The target was the TRAP-T-associated universal stress protein TeaD: MFHTILIAYDGSNAADKAFDYALDLAHQYGANLHVLSVERPPEIAEDIETEALLEQAEAFFEKHFSELRERVGAAGVVAHFNVRVGHPAEQIVLGAEELRADLIVTGHRGRGVFHRWLLGSVSRLVIAYAHCPVMVVR

The starting design was a 73-residue minibinder: DDDYDIVLLVFPSGKVAVLFIKKDAPSRLYPEELEDLLNAAADFTEKEADEGGGTPIYVPFFPSLDEAEEALQ

Predicted structure:
Amino acid sequence: MFHTILIAYDGSNAADKAFDYALDLAHQYGANLHVLSVERPPEIAEDIETEALLEQAEAFFEKHFSELRERVGAAGVVAHFNVRVGHPAEQIVLGAEELRADLIVTGHRGRGVFHRWLLGSVSRLVIAYAHCPVMVVR
Amino acid sequence: DDDYDIVLLVFPSGKVAVLFIKKDAPSRLYPEELEDLLNAAADFTEKEADEGGGTPIYVPFFPSLDEAEEALQ
């Protein structure tokens, strides 16, 4: 059924739960799991080149990735971890197309805190533009 | 509800399946149940599982994300 699963991961509690589902599916189907984190560039212009922003984003996410790699290893799943700089929804959709992902998994909202059922703007945009099913985990 | 996770499965067609998945299940999603769910989504048929079953337990379908979100309010 699924051969390539992309999980959009921003380090939030919602993303951790979404990762649990993506990992379980990858294990059940023997699928390749791709963990994609996207760092939004600063809104205020800075004298920092794209490569420097990527290095900063990679360092930030590496703490989370080390924990995820332990869980991936314990599950026996083949996984790949990538960090990009850009607009999150755009990079998630582009990444899914480049990988020919047949499922995108995401949390229902990002790092913001809401006390109601509300999909985040990233999830809504991914749903609007994705060419494969999107699984949203609360 | 603390006993269930809520998962949306949004298809490129715009159809949405809402899955209520029991948190204490040995595996959250079984391939056979998910395959049945995907087949039901193609036919736009509501699927209900046994209340005491694993995952998924109850799968209402909606023709759009907006309708699914409204139902979850």

The site combined the target's strand at V134–V137, a helical face bearing K17, Y21, D24, L25, Q28 and Y29, and a patch around R124 and I127. The binder's first strand paired with the target through backbone hydrogen bonds, its first helix lay against the helical face, and its second reached the patch. All structures and outcomes here reflect computed predictions, not laboratory measurements. Each step was compared with the working design, the best up to that point.

## Step 1: L8P+E69D

Introducing L8P+E69D gave looser predicted binding. Binder P8 kept a backbone hydrogen bond to target V136, but binder I6 lost its own to target R138, perhaps because proline distorts strands. The shorter D69 in the second helix lost the salt bridge to target R124. Neither mutation was kept.

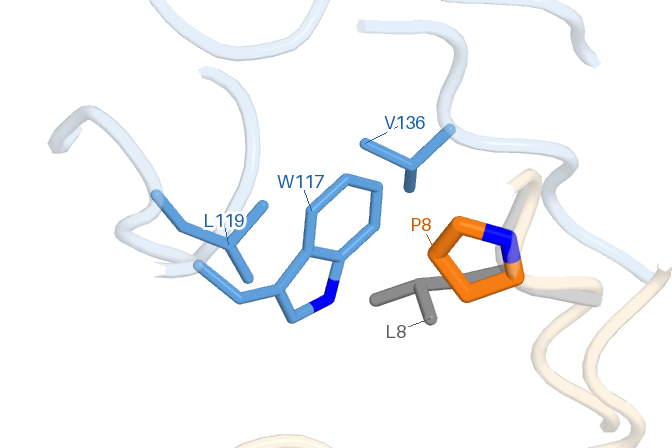
L8P near target W117, L119 and V136, with the old side chain gray, the new orange and target residues blue. The close-ups each come from a single predicted structure, whose polar contacts are dashed; the text goes by what most predictions agree on, which may be fewer bonds.

## Step 2: P31A+E35K

As a result of P31A+E35K, predicted affinity rose. In the first helix, A31 still met target Q28 and Y29 and added a backbone hydrogen bond to the latter, while position 35 moved from target M1 to Y29. Binder Y30 newly engaged target Y21 and D24. Removing proline may have helped the helix settle, although neither mutation was tested alone. Both entered the working design.

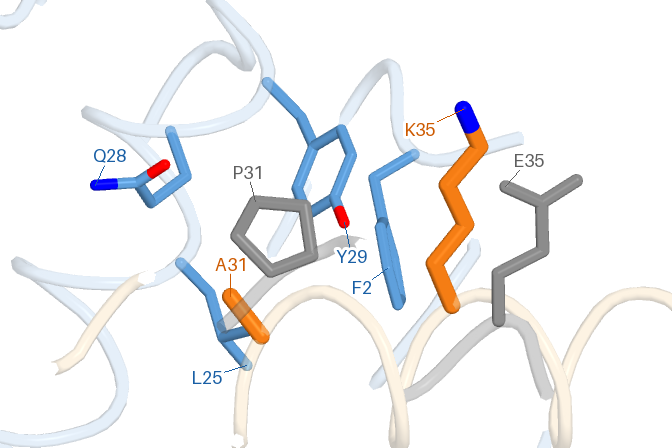
P31A+E35K near target Q28 and Y29, with the old binder overlaid on the new pose.

## Step 3: D5L+A31R+E69V

D5L+A31R+E69V was of interest because it greatly impaired predicted binding. Hydrophobic replacements for binder D5 and E69 removed salt bridges to target K17 and R124. Binder R31 paired with target D24 but left Q28 and Y29. The set was discarded.

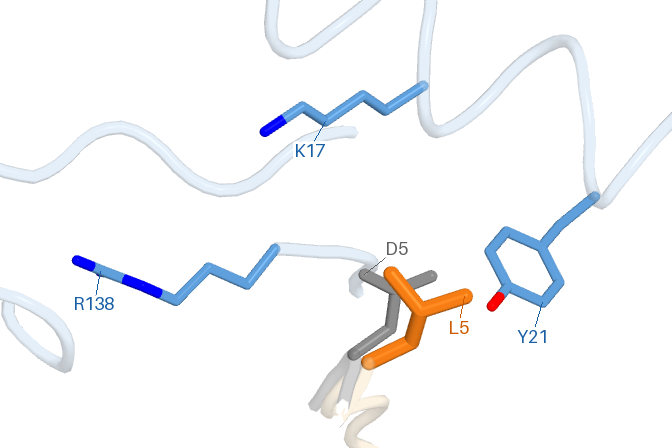
D5L near target K17, Y21 and R138.

## Step 4: D5A+L9W+N39V

With D5A+L9W+N39V, the binder was predicted to hold the target less firmly. The strand pairing slipped, with binder I6 bonding to target V136 instead of R138. Binder A5 lost target K17 and Y21, the bulky W9 met target C132 and P133 instead of M135, and V39 made no lasting contact. None was retained.

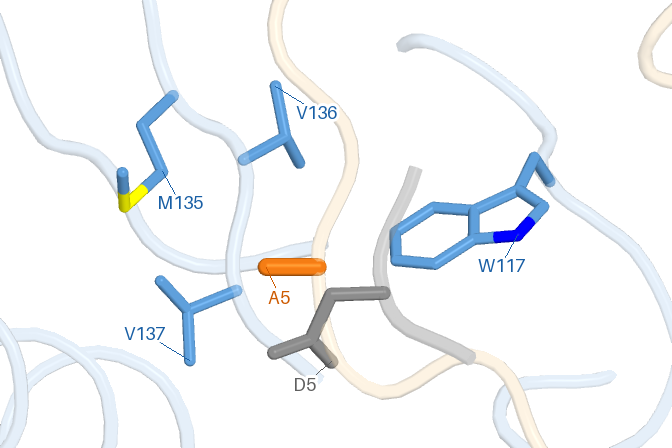
D5A near target M135 and V137, with the old binder overlaid on the new pose.

## Step 5: L8Y+L34W

The L8Y+L34W variant looked weaker than the working design in the prediction and was dropped. Binder Y8 added packing against target V136 and R138, while W34 exchanged target L25 for Y29. Binder Y30 lost target Y21 and D24, suggesting that added bulk displaced the first helix.

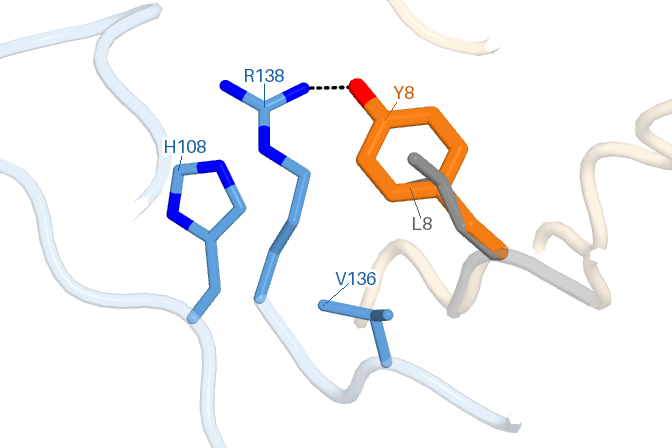
L8Y near target H108, V136 and R138.

## Step 6: Y30N+K35D+Q73A

Introducing Y30N+K35D+Q73A loosened modelled binding. Lacking the aromatic ring, binder N30 left target Y21 and D24 and only grazed Q28. A hydrogen bond from binder D35 to target Y29 apparently did not compensate, and position 73 stayed outside the interface. The working design stood.

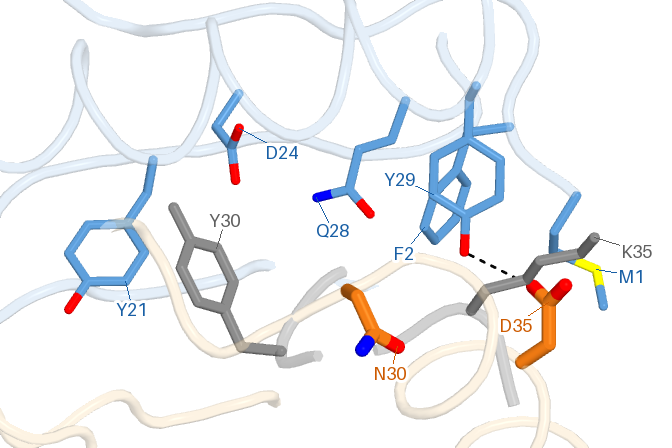
K35D+Y30N near target M1, Y21, D24 and Y29.

## Step 7: L8N+L72H

As a result of L8N+L72H, predicted affinity fell sharply, and the pair was rejected. The binder could not be placed reliably, so contacts offered no explanation. Asparagine generally suits strands poorly and may have weakened pairing with target V136.

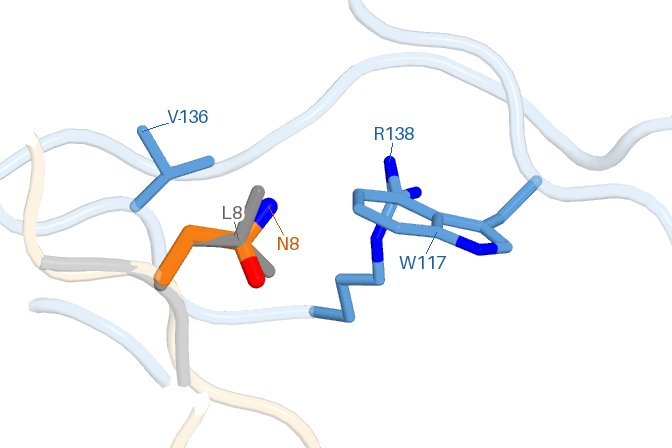
L8N near target W117, V136 and R138.

## Step 8: Y30P+K35E

Y30P+K35E merited attention because it impaired computed binding. Binder P30 gave up target Y21 and D24, and E35 turned from target Y29 back to M1. This undid contacts gained in step 2, a plausible cause of the decline. Neither mutation was kept.

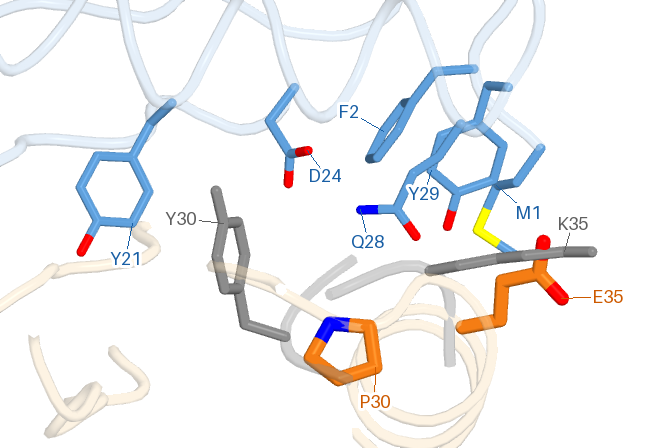
K35E+Y30P near target M1, Y21, D24 and Y29.

## Step 9: S27H+L34D+L38W

With S27H+L34D+L38W, the modelled binder held less firmly. Binder H27 lost target D24, and D34 withdrew from target L25 and M135, a hydrophobic surface ill suited to a charge. Binder W38 occupied that surface but abandoned target F2, L103 and P133. The variant was set aside.

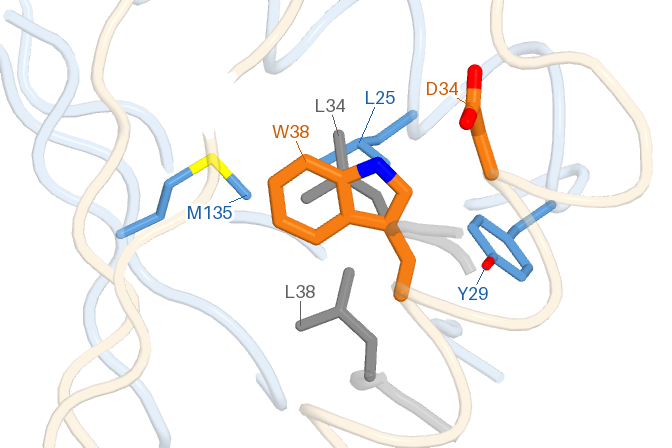
L38W+L34D near target L25, Y29 and M135, with the old binder overlaid on the new pose.

## Step 10: I6V+E32A

The I6V+E32A variant looked stronger in the prediction and became the working design. Binder V6 preserved the contacts with target R138, while A32 lost only a marginal touch on target Y29. The gain may have been indirect, since binder V7, S27 and Y30 added contacts with target V137, Q28 and L25, respectively.

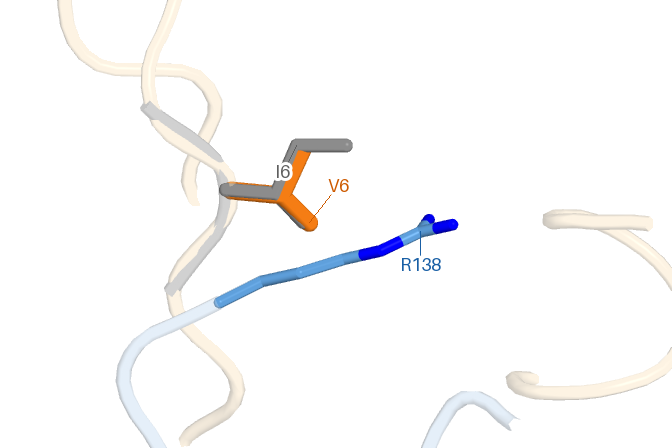
I6V beside target R138.

## Step 11: S27K+L38K+A41G

Introducing S27K+L38K+A41G gave much looser predicted binding. Binder K38 lost target P133 and brought a charge to a nonpolar spot, a likely penalty. Binder K27 lost the hydrogen bond to target Q28, Y30 parted from target D24, and position 41 remained out of contact. None was adopted.

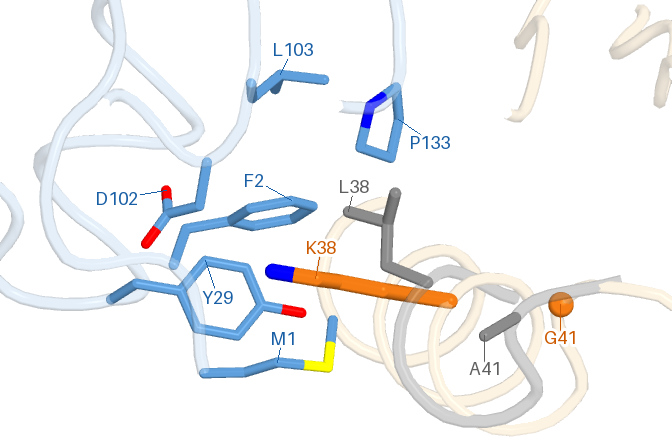
L38K+A41G with target M1, F2 and P133.

## Step 12: Y30L+A31S

As a result of Y30L+A31S, computed affinity declined. Binder L30 retained target Y21 but not D24 or L25, and S31 lost target Y29. Leucine's shorter reach and serine's lower helix propensity may both have mattered. The pair was dropped.

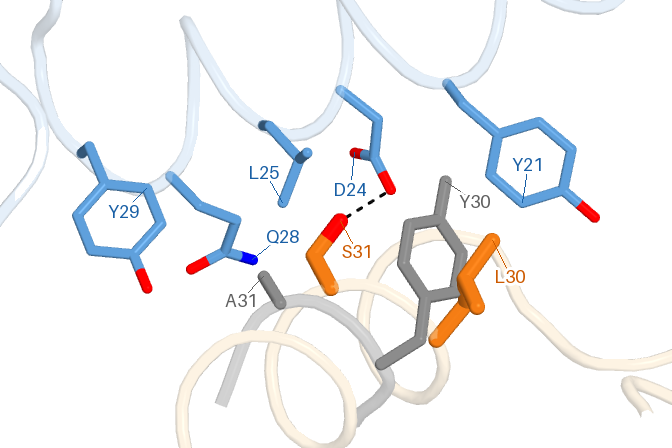
A31S+Y30L near target Y21, D24, L25, Q28 and Y29.

## Step 13: S27K+L34M+L38K

S27K+L34M+L38K was notable because it severely impaired predicted binding. Binder M34 added target F2 and Y29 to its contacts, but K38 disengaged and K27 again lost target Q28. The resemblance to step 11 implicated the shared lysines without separating them. The working design was unchanged.

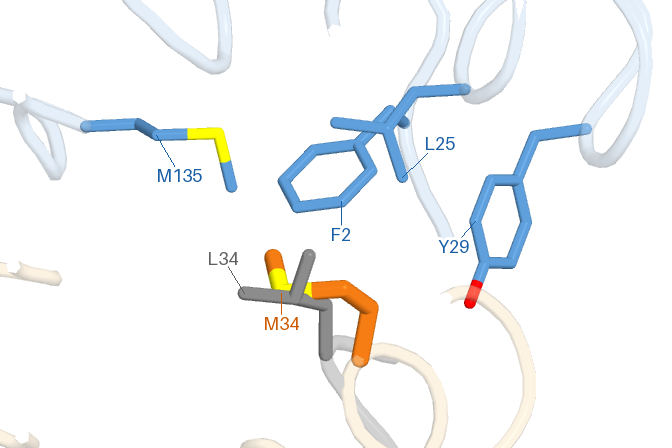
L34M near target F2, L25, Y29 and M135.

## Step 14: Y30R+A31P

With Y30R+A31P, the binder was expected to hold far less firmly. Binder P31 kept alanine's contacts, but R30 left target Y21, D24 and L25, and binder L34 lost target L25 and M135. The first helix appeared to have lost much of its hydrophobic footing, and both mutations were rejected.

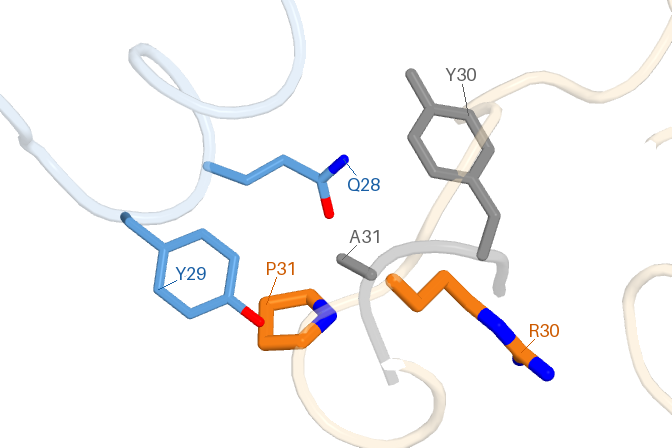
A31P+Y30R near target Q28 and Y29, with the old binder overlaid on the new pose.

## Step 15: V6L+S27H

The V6L+S27H variant was modelled as a weaker binder and was not kept. Binder L6 additionally reached target W117, but H27 lost target D24 and the hydrogen bond to Q28. Binder Y30 also left target D24, perhaps because histidine crowded the start of the helix.

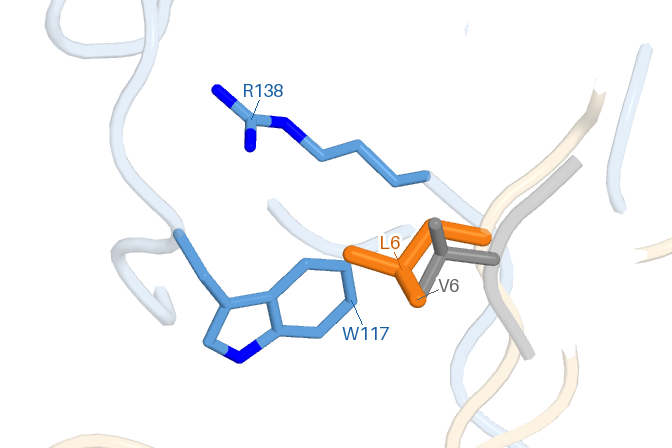
V6L near target W117 and R138.

## Step 16: K35R+L72K

Introducing K35R+L72K loosened predicted binding. Binder R35 reproduced lysine's contacts with target Y29, whereas K72 in the second helix placed a positive charge near target R138, suggesting repulsion. Binder V7 also lost target Y21. Neither mutation was retained.

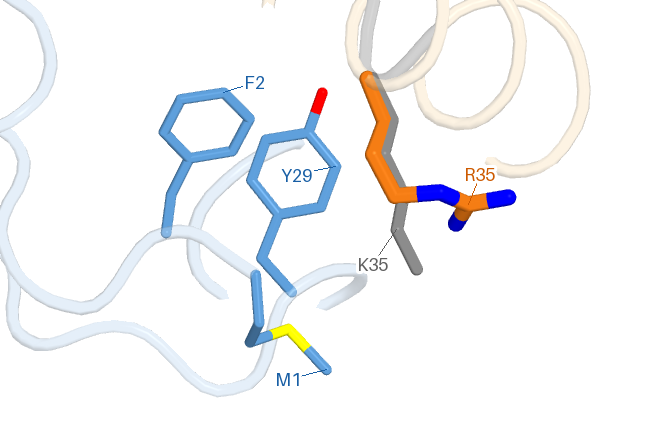
K35R near target M1, F2 and Y29.

## Step 17: V10I+Y30F

As a result of V10I+Y30F, predicted affinity stayed about level, and the working design stood. Binder I10 kept valine's contacts with target I127 and V134. Binder F30 lay against target Y21 and M135 with no hydrogen bond to D24. Unless V10I masked a loss, the ring probably mattered more than the hydroxyl.

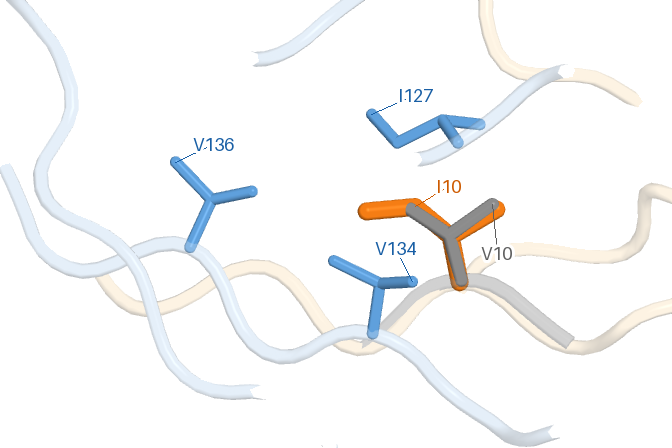
V10I near target I127, V134 and V136.

## Step 18: V6I+A31P

V6I+A31P deserved a look because it greatly weakened modelled binding. Binder I6 still engaged target R138, but P31 stopped packing against target Y29, while binder Y30 and L34 lost target D24 and M135, respectively. As in step 14, proline may have unsettled its helical neighbours. Both reversions were discarded.

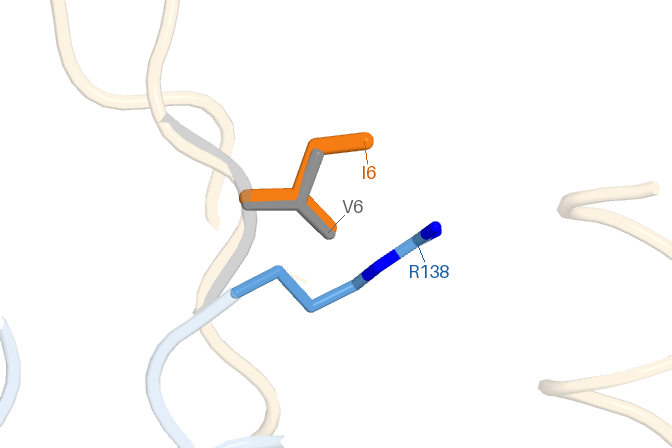
V6I beside target R138.

## Step 19: L34M+A41G+T55D

With L34M+A41G+T55D, the binder was predicted to hold more firmly, and all three were kept. Like leucine, binder M34 rested on target L25 and M135, while loop residues G41 and D55 made no stable contact. Binder P12 and N39 newly touched target H131 and F2, respectively, but the contacts did not reveal which mutation was responsible.

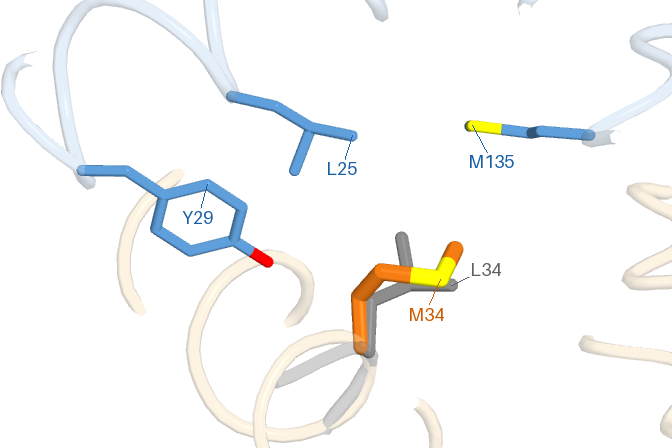
L34M near target L25, Y29 and M135.

## The resulting design

The best design carried I6V+P31A+E32A+L34M+E35K+A41G+T55D and was predicted to bind far better than the start, with a confidently modelled interface: DDDYDVVLLVFPSGKVAVLFIKKDAPSRLYAAEMKDLLNAGADFTEKEADEGGGDPIYVPFFPSLDEAEEALQ

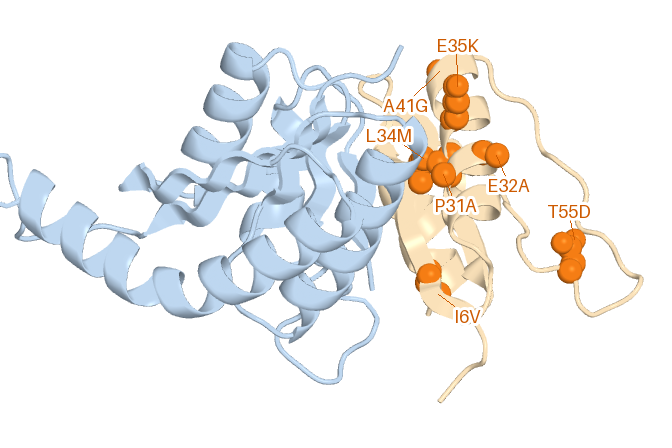
The final complex, with the target pale blue, the binder pale orange and mutated side chains as orange spheres.

Because mutations always came in groups, preferences at single positions remained inferences. The predictions favored a hydrophobic binder strand whose positions 6, 8 and 10 paired with the backbone of target R138, V136 and V134. On either side, acidic binder residues at 5 and 69 formed salt bridges to target K17 and R124.

In the binder's first helix, they favored serine at 27 beside target D24 and Q28, an aromatic ring at 30 against target Y21, and alanine at 31 with lysine at 35 against target Y29. Methionine or leucine at 34 suited target L25 and M135, and leucine at 38 suited target F2 and P133. They disfavored binders with proline at 8, 30 or 31, tryptophan at 9, charge or tryptophan at 34 or 38, larger residues at 27, or a positive charge near target R138.